Scientist: The target is a DUF1367 family protein: MKLYVRKVQGGVLVPDNDETAEWLQKVKNGEALAAEITRPRNYKFFKKMFALARVCFDYFVEQYDTGLEYKGMKAQPSFERFRKDMTILAGHYDATYDINGRVRLEAKSWSWANCSEEEQQQIYSDFINVALKKVFRMSVSEEQLRKMVDDILAFA

The starting design is a 66-residue minibinder: MTKLERTREIAAASGSLLFFEFGMELLESGLYDVEFEFEPVPNSESDDPNAPYIALDVYLRPRANR

Computed backbone of the complex, before any changes:
């Protein structure tokens, strides 16, 4: 699990997302922690990639909320599965074999540990193309979609 | 209702419609046999065991006899 912090005045590190804040709430006051802290090369762009996926997901699921059940479980949209599915549709996947010899496509990771800056830019561009065609059905331009994402990040 | 039609409905309700359609394109290409399976996935935003996400998995076999 990777946690994200930002420096504030006084040399203090604070959580930079809700997951980090929640993890730290489980740590007792005065507990010593060992940390390796690096400057992520692509953190701002990484946030941008997730903002794009969120915009697409929120728009897409508004079209298909039906309340259906499967084997007694209510079907619910998953943001993480949608993001991974879109990454596969964008052409960014690994092929793996299961024990029965079937091929499963697995979305490539977006993290800088597994993905160069150039790969992240390529995934972002390809994701946009899939979104324009399949999510928005050409109702918005690429410029409009990129602006929607940038606007969300400016207010976050 | 056919099995594929039911699969499509569940995929749509679970947010996986685009992935289902991708699997159908591969099937219709004639290059792959395609199997659709659903699995419950833990819902990180809920402790309710009756509220998992339902994920669509797509499995392929290349058709060997071309």
């Amino acid at each position: 699990m990777k946690l994200y912090v930002r420096k504030v005045q006084g040399g203090v590190l604070v959580p930079d997302n809700d997951e980090t804040a929640e993890w730290l709430q489980k740590v007792k006051n005065g507990e010593a922690l060992a940390a390796e802290i690096t400057r992520p090369r692509n953190y701002k762009f990484f946030k941008k990639m997730f903002a794009l996926a969120r915009v697409c997901f929120d728009y897409f699921v508004e079209q298909y909320d039906t309340g259906l059940e499967y084997k007694g479980m209510k079907a619910q949209p998953s943001f993480e599965r949608f993001r991974k599915d879109m990454t596969i549709l964008a052409g960014h996947y690994d092929a793996t074999y299961d024990i029965n010899g079937r091929v499963r496509l697995e979305a490539k990771s977006w993290s800088w540990a597994n993905c160069s800056e150039e790969e992240q830019q390529q995934i972002y561009s390809d994701f946009i193309n899939v979104a324009l065609k399949k999510v928005f059905r050409m109702s918005v331009s690429e410029e409009q979609l990129r602006k929607m994402v940038d606007d969300i990040l400016a207010f976050a | 209702m056919t099995k594929l039609e039911r699969t499509r409905e569940i995929a749509a309700a679970s947010g996986s419609l685009l992935f289902f359609e991708f699997g159908m394109e591969l099937l219709e290409s004639g290059l792959y046999d395609v199997e659709f399976e659903f699995e419950p996935v833990p819902n990180s935003e809920s402790d309710d065991p009756n509220a998992p996400y339902i994920a669509l998995d797509v499995y392929l076999r290349p058709r060997a006899n071309r």

Where do they meet?

Colleague: The binder's second helix sets Leu17, Leu18, Phe19 and Phe22 against a nonpolar target surface that includes Phe60, Ile88 and Leu89. Its first helix and two strands meet the target loop around Tyr70 and Met73, and its second strand runs beside the target strand carrying Arg102, Val103 and Arg104. All structures and outcomes here are computed, so real binding may differ. Each step edits the incumbent, the best binder so far.

Scientist: What do P52Q and Y59E do?

Colleague: They are predicted to destabilize the complex. On the binder's second strand, Gln52 only grazes target Met73, which proline packed against. Glu59 forms salt bridges with target Arg102 and Arg104, but gives up the aromatic ring and sits near the like charge of target Asp98. Either edit could be responsible.

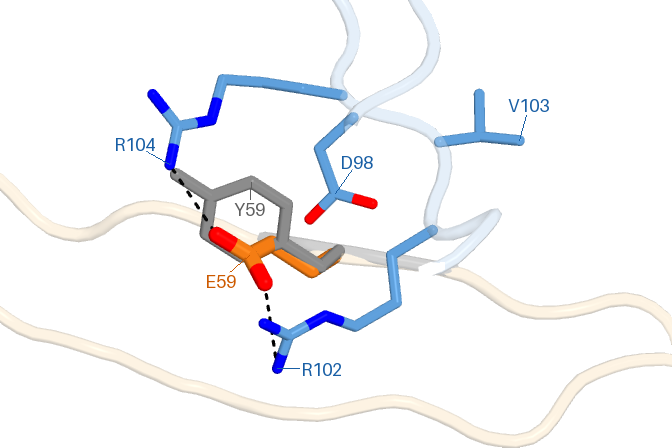
Y59E beside target Asp98, Arg102, Val103 and Arg104, with the old side chain gray, the new one orange and target residues blue. The close-ups each come from a single predicted structure, whose polar contacts are dashed; the text counts only contacts that most of the models share.

Scientist: And P52K with Y59W?

Colleague: This is a better predicted binder and becomes the incumbent. Lys52 keeps the packing on target Met73, while Trp59 extends tyrosine's coverage of target Arg102 and Arg104 to Asp98 and Val103. A broad ring plausibly suits those long arginine side chains, though the two edits share the credit.

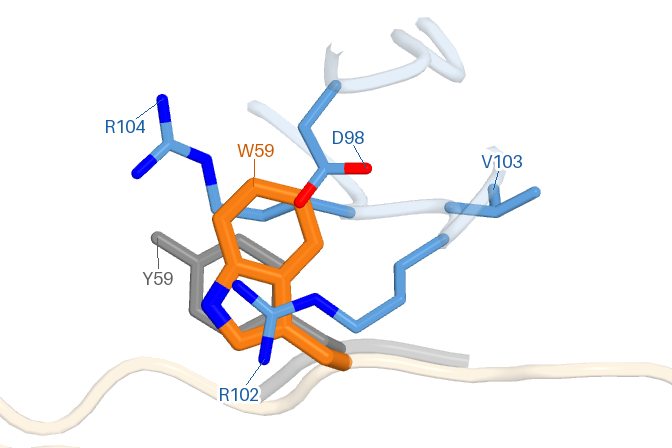
Y59W with target Asp98, Arg102, Val103 and Arg104.

Scientist: What about V58G, next door?

Colleague: It is predicted to destabilize the complex greatly. Valine and glycine both lie at the fringe of target Val103 and Arg104, but binder Trp59 loses its packing on Val103. Valine favors strands and glycine is flexible, so I infer that this position supports the binder's own structure.

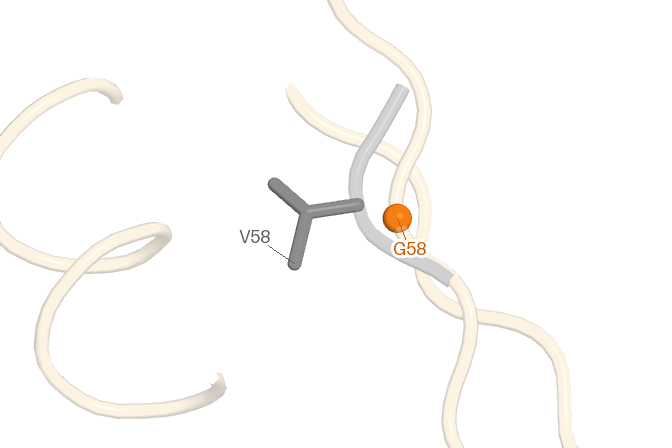
V58G, with no target residue close enough to be drawn.

Scientist: How do E9W and K52H fare?

Colleague: They make a poorer predicted binder. Trp9, in the first helix, packs on target Leu68 as glutamate did, and His52 takes over lysine's contact with target Met73. Neither ring finds a new partner, and binder Leu56 loses its backbone hydrogen bond to target Arg81.

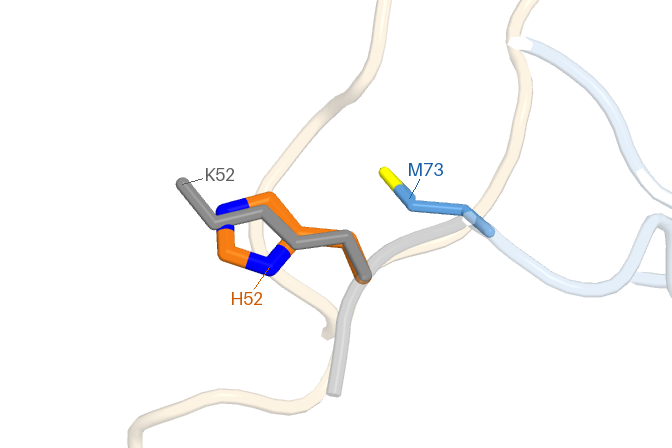
K52H beside target Met73.

Scientist: Suppose we take I10H with D57S.

Colleague: The predicted binder is far poorer. Ile10, in the first helix, packed on target Tyr70, whereas histidine merely brushes target Leu68. On the second strand, the small, neutral Ser57 gives up aspartate's salt bridge and packing with target Arg104. Both losses could matter.

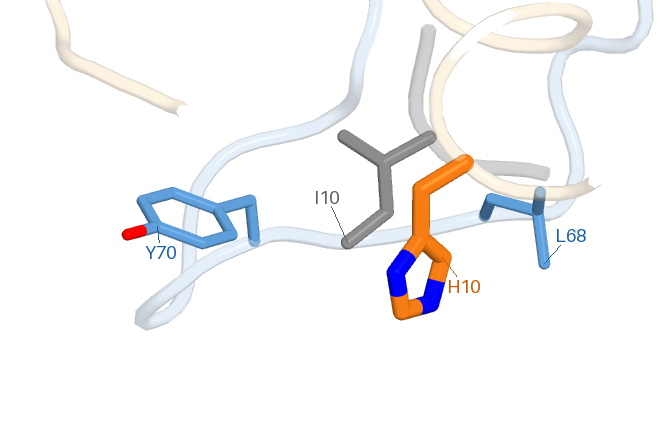
I10H near target Leu68 and Tyr70.

Scientist: What does E37R do alone?

Colleague: It is predicted to destabilize the complex. Glu37, on the first strand, formed a salt bridge with target Arg102, and arginine puts a positive charge there instead. Attraction turning to repulsion is the likely explanation.

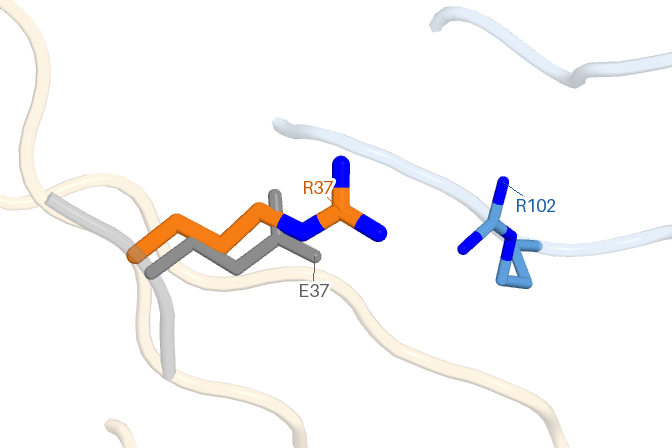
E37R beside target Arg102.

Scientist: And F38W together with L60E?

Colleague: That gives a much poorer predicted binder. Phe38, on the first strand, packed on target Tyr70, but tryptophan finds no lasting contact. Glu60 keeps the second strand's backbone hydrogen bond with target Val103 and packs against it, yet brings charge to a nonpolar spot. Binder Ile or other substitutes at these positions aside, the pairing leaves the cause unresolved.

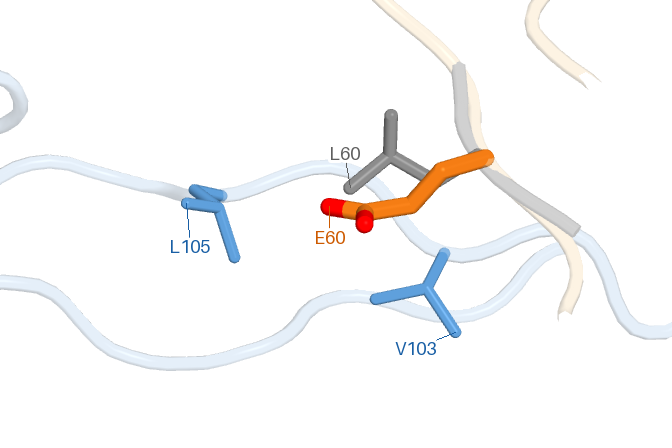
L60E with target Val103 and Leu105.

Scientist: What happens with S14N?

Colleague: Predicted stability is essentially unchanged, so the incumbent stays. Serine, in the first helix, only skirted the target loop. Asparagine packs on target Ala75 and hydrogen-bonds to the backbone of Gln76, and its own backbone bonds with that of Ser78. Binder Ala13 and Leu56 lose contacts, perhaps cancelling the gains.

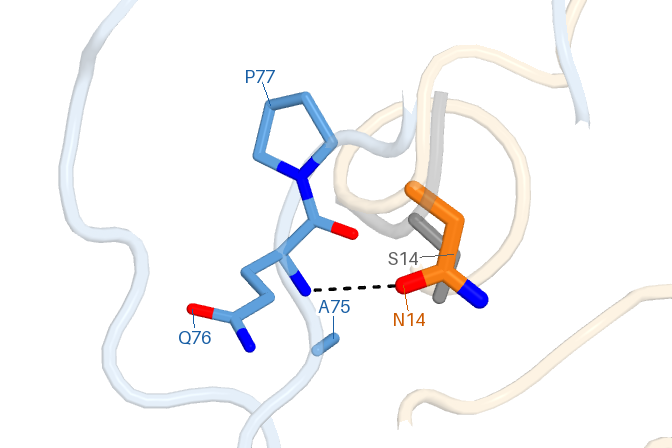
S14N alongside target Ala75, Gln76 and Pro77.

Scientist: What about G15I and Y53F?

Colleague: They are predicted to destabilize the complex severely. Ile15 packs on target Phe60, Val61 and Pro77, where glycine made little contact. Phe53, on the second strand, keeps target Ser78 and adds Gln76. The extra packing doesn't explain the result. The turn between the binder's helices may need glycine, or tyrosine's hydroxyl may matter.

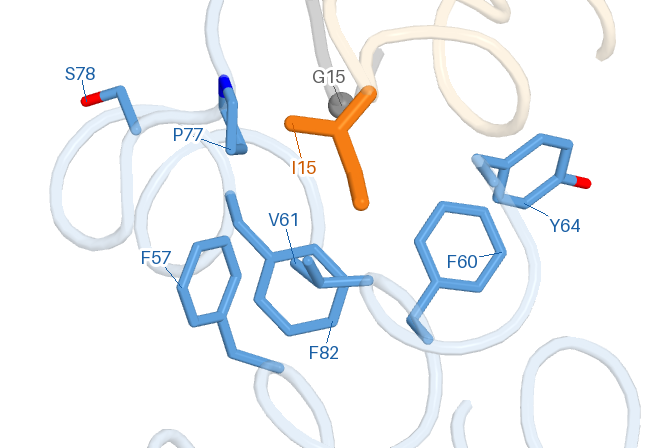
G15I among target residues including Phe60, Val61, Pro77 and Phe82.

Scientist: How about S14W with R61S?

Colleague: The result is a poorer predicted binder. Trp14 gains packing on target Ala75, while binder Ile54 loses it. Ser61, on the second strand, escapes a like charge at target Arg102, but forfeits arginine's packing there and its hydrogen bond to the backbone of target Asn100. Those contacts may outweigh the repulsion.

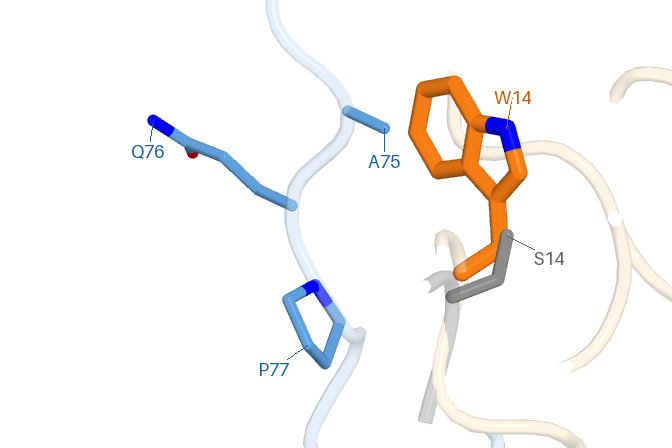
S14W near target Ala75, Gln76 and Pro77.

Scientist: And E9F plus L56I?

Colleague: A large destabilization of the complex is predicted. Phe9 still packs on target Leu68, and Ile56 retains the second strand's backbone bond to target Arg81. Elsewhere, binder Phe38 comes off target Tyr70 and binder Ile54 off target Ala75, suggesting that the new shapes shift the fit against that loop.

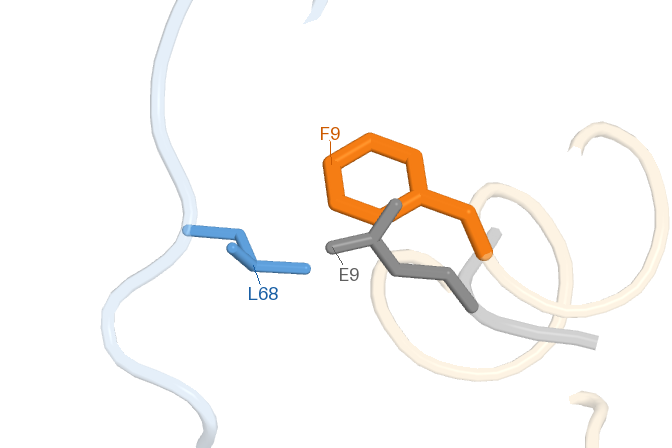
E9F beside target Leu68.

Scientist: What do P40K and V58A give?

Colleague: A poorer predicted binder. Lys40, on the first strand, keeps proline's contact with target Met73 and adds packing and a hydrogen bond at target Lys71. Ala58, like valine, has little target contact. Shrinking that residue may again weaken the strand, although lysine's role isn't isolated.

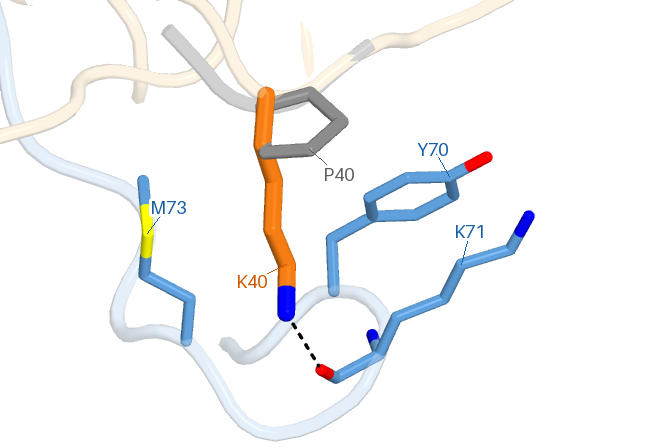
P40K with target Tyr70, Lys71 and Met73.

Scientist: What about D47A, in the loop between the strands?

Colleague: It is predicted to stabilize the complex and is carried forward. Aspartate's salt bridge with target Lys26 goes, and alanine packs on target Glu22. Binder Ser44 and Glu45 gain hydrogen bonds with target Glu80. Removing the charge probably lets the loop settle against this acidic patch.

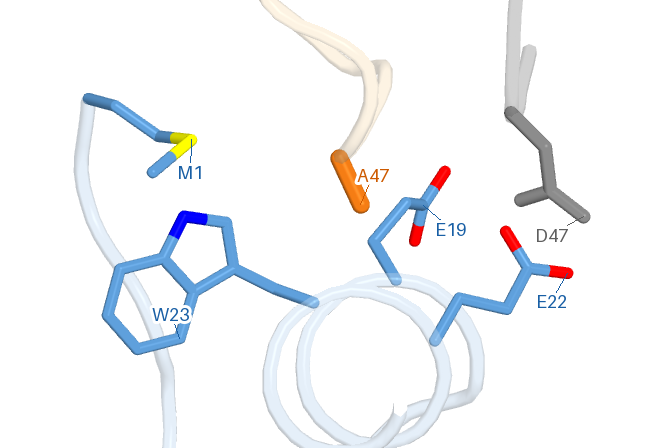
D47A near target Met1, Glu19, Glu22 and Trp23, with the old binder laid onto the new pose.

Scientist: How does I54Y fare?

Colleague: It yields a poorer predicted binder. Isoleucine, on the second strand, packed on target Met73 and Ala75. Tyrosine keeps Met73 but trades Ala75 for Tyr70 and Lys71. Binder Pro40 loses Met73 and the binder loop's bonds to target Glu80 rearrange, so the ring may crowd its neighbors.

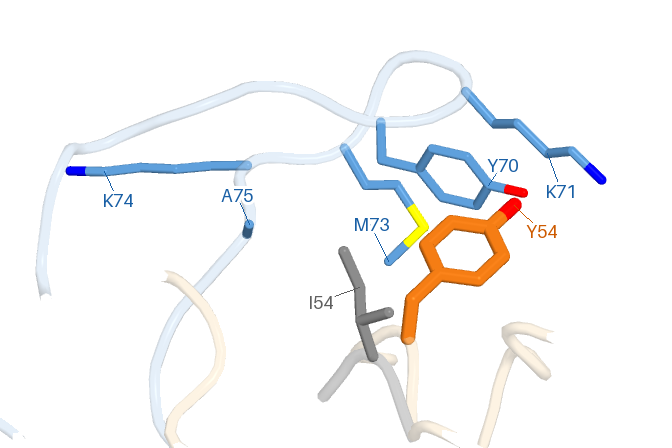
I54Y among target Tyr70, Lys71, Met73 and Ala75.

Scientist: And E9K with P40I?

Colleague: Together they are predicted to stabilize the complex, and both join the incumbent. Lys9 eases away from target Leu68, while Ile40 adds target Tyr70 to the Met73 contact, a plausible nonpolar fit. Binder Arg6 gains a hydrogen bond to the backbone of target Glu69, and binder Tyr53 one to target Glu80. Neither edit can be credited alone.

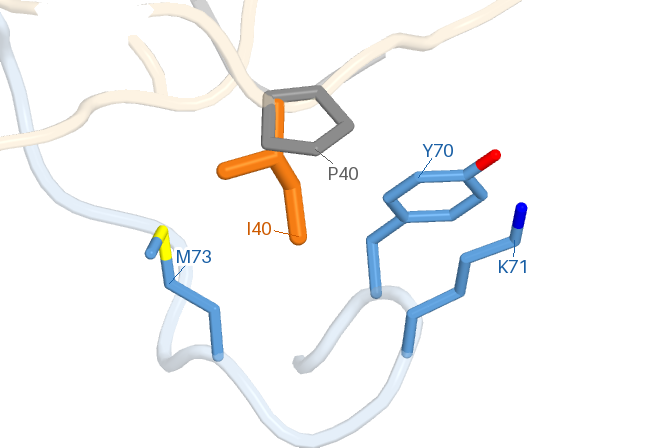
P40I with target Tyr70, Lys71 and Met73.

Scientist: What about A13F with F38W?

Colleague: The predicted binder is much poorer. In the first helix, Phe13 leaves alanine's partner, target Thr66, and spreads across the loop around target Tyr70. Trp38 hydrogen-bonds to Tyr70 but loses phenylalanine's packing and backbone bond. Binder Arg6, Ser14 and Ser16 lose hydrogen bonds too, suggesting that the bulk displaces the helices.

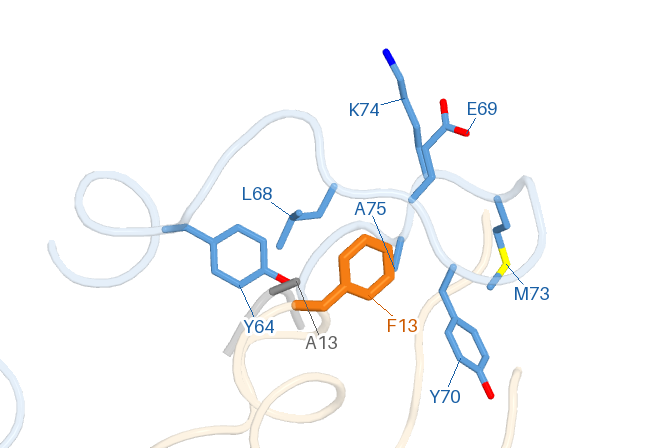
A13F against target residues including Tyr64, Leu68, Tyr70 and Ala75.

Scientist: What does S14D do?

Colleague: It is predicted to destabilize the complex. Aspartate keeps the backbone bond that serine now makes with target Ser78, and binder Ile10 gains packing on target Leu68, so the contacts don't explain it. Since neutral asparagine was tolerated in an earlier incumbent, charge may be the problem.

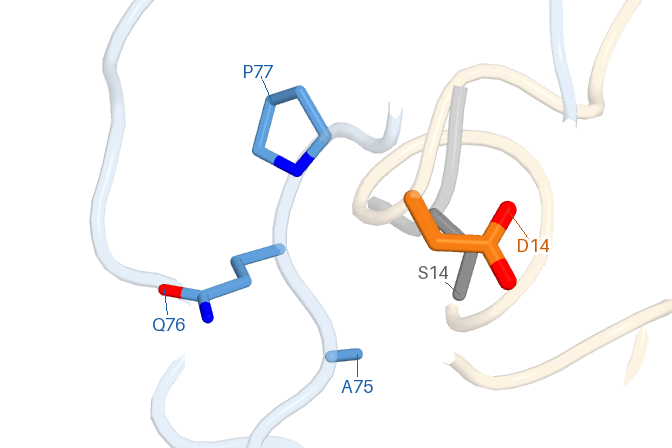
S14D beside target Ala75, Gln76 and Pro77.

Scientist: Which design is best overall?

Colleague: The one carrying E9K, P40I, D47A, P52K and Y59W, a far better predicted binder than the start, with a confidently modelled interface: MTKLERTRKIAAASGSLLFFEFGMELLESGLYDVEFEFEIVPNSESADPNAKYIALDVWLRPRANR

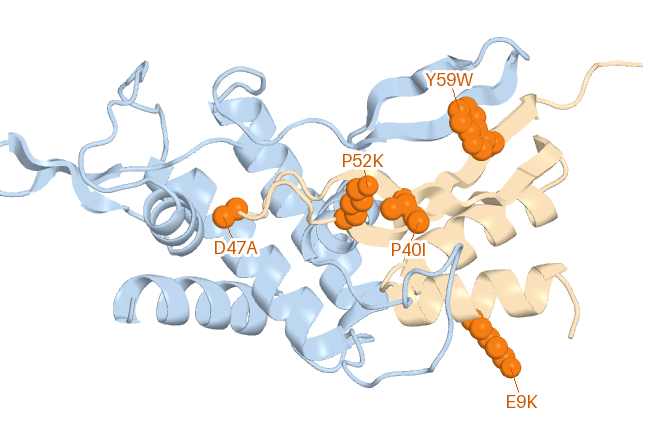
The whole final complex, target pale blue and binder pale orange, with side chains that differ from the start as orange spheres.

Scientist: So what does this target want from a binder?

Colleague: The predictions favor nonpolar side chains at binder positions 38, 40 and 54, with phenylalanine and isoleucines packing around target Tyr70 and Met73. Along the target's arginine-bearing strand, they favor acids at 37 and 57, tryptophan at 59, and Leu60 pairing backbone to backbone with Val103. Alanine beats aspartate at 47. The binder's Leu17, Leu18, Phe19 and Phe22 cover the target's nonpolar helical surface, though no step tests them.

The clearest things to avoid are glycine at binder position 58, arginine at 37, tyrosine at 54 and aspartate at 14. Paired edits also caution against tryptophan at 38, aromatics at 9 and bulk at 13 or 15. Extra contacts often fail to improve predicted binding, especially when their neighbors lose hold.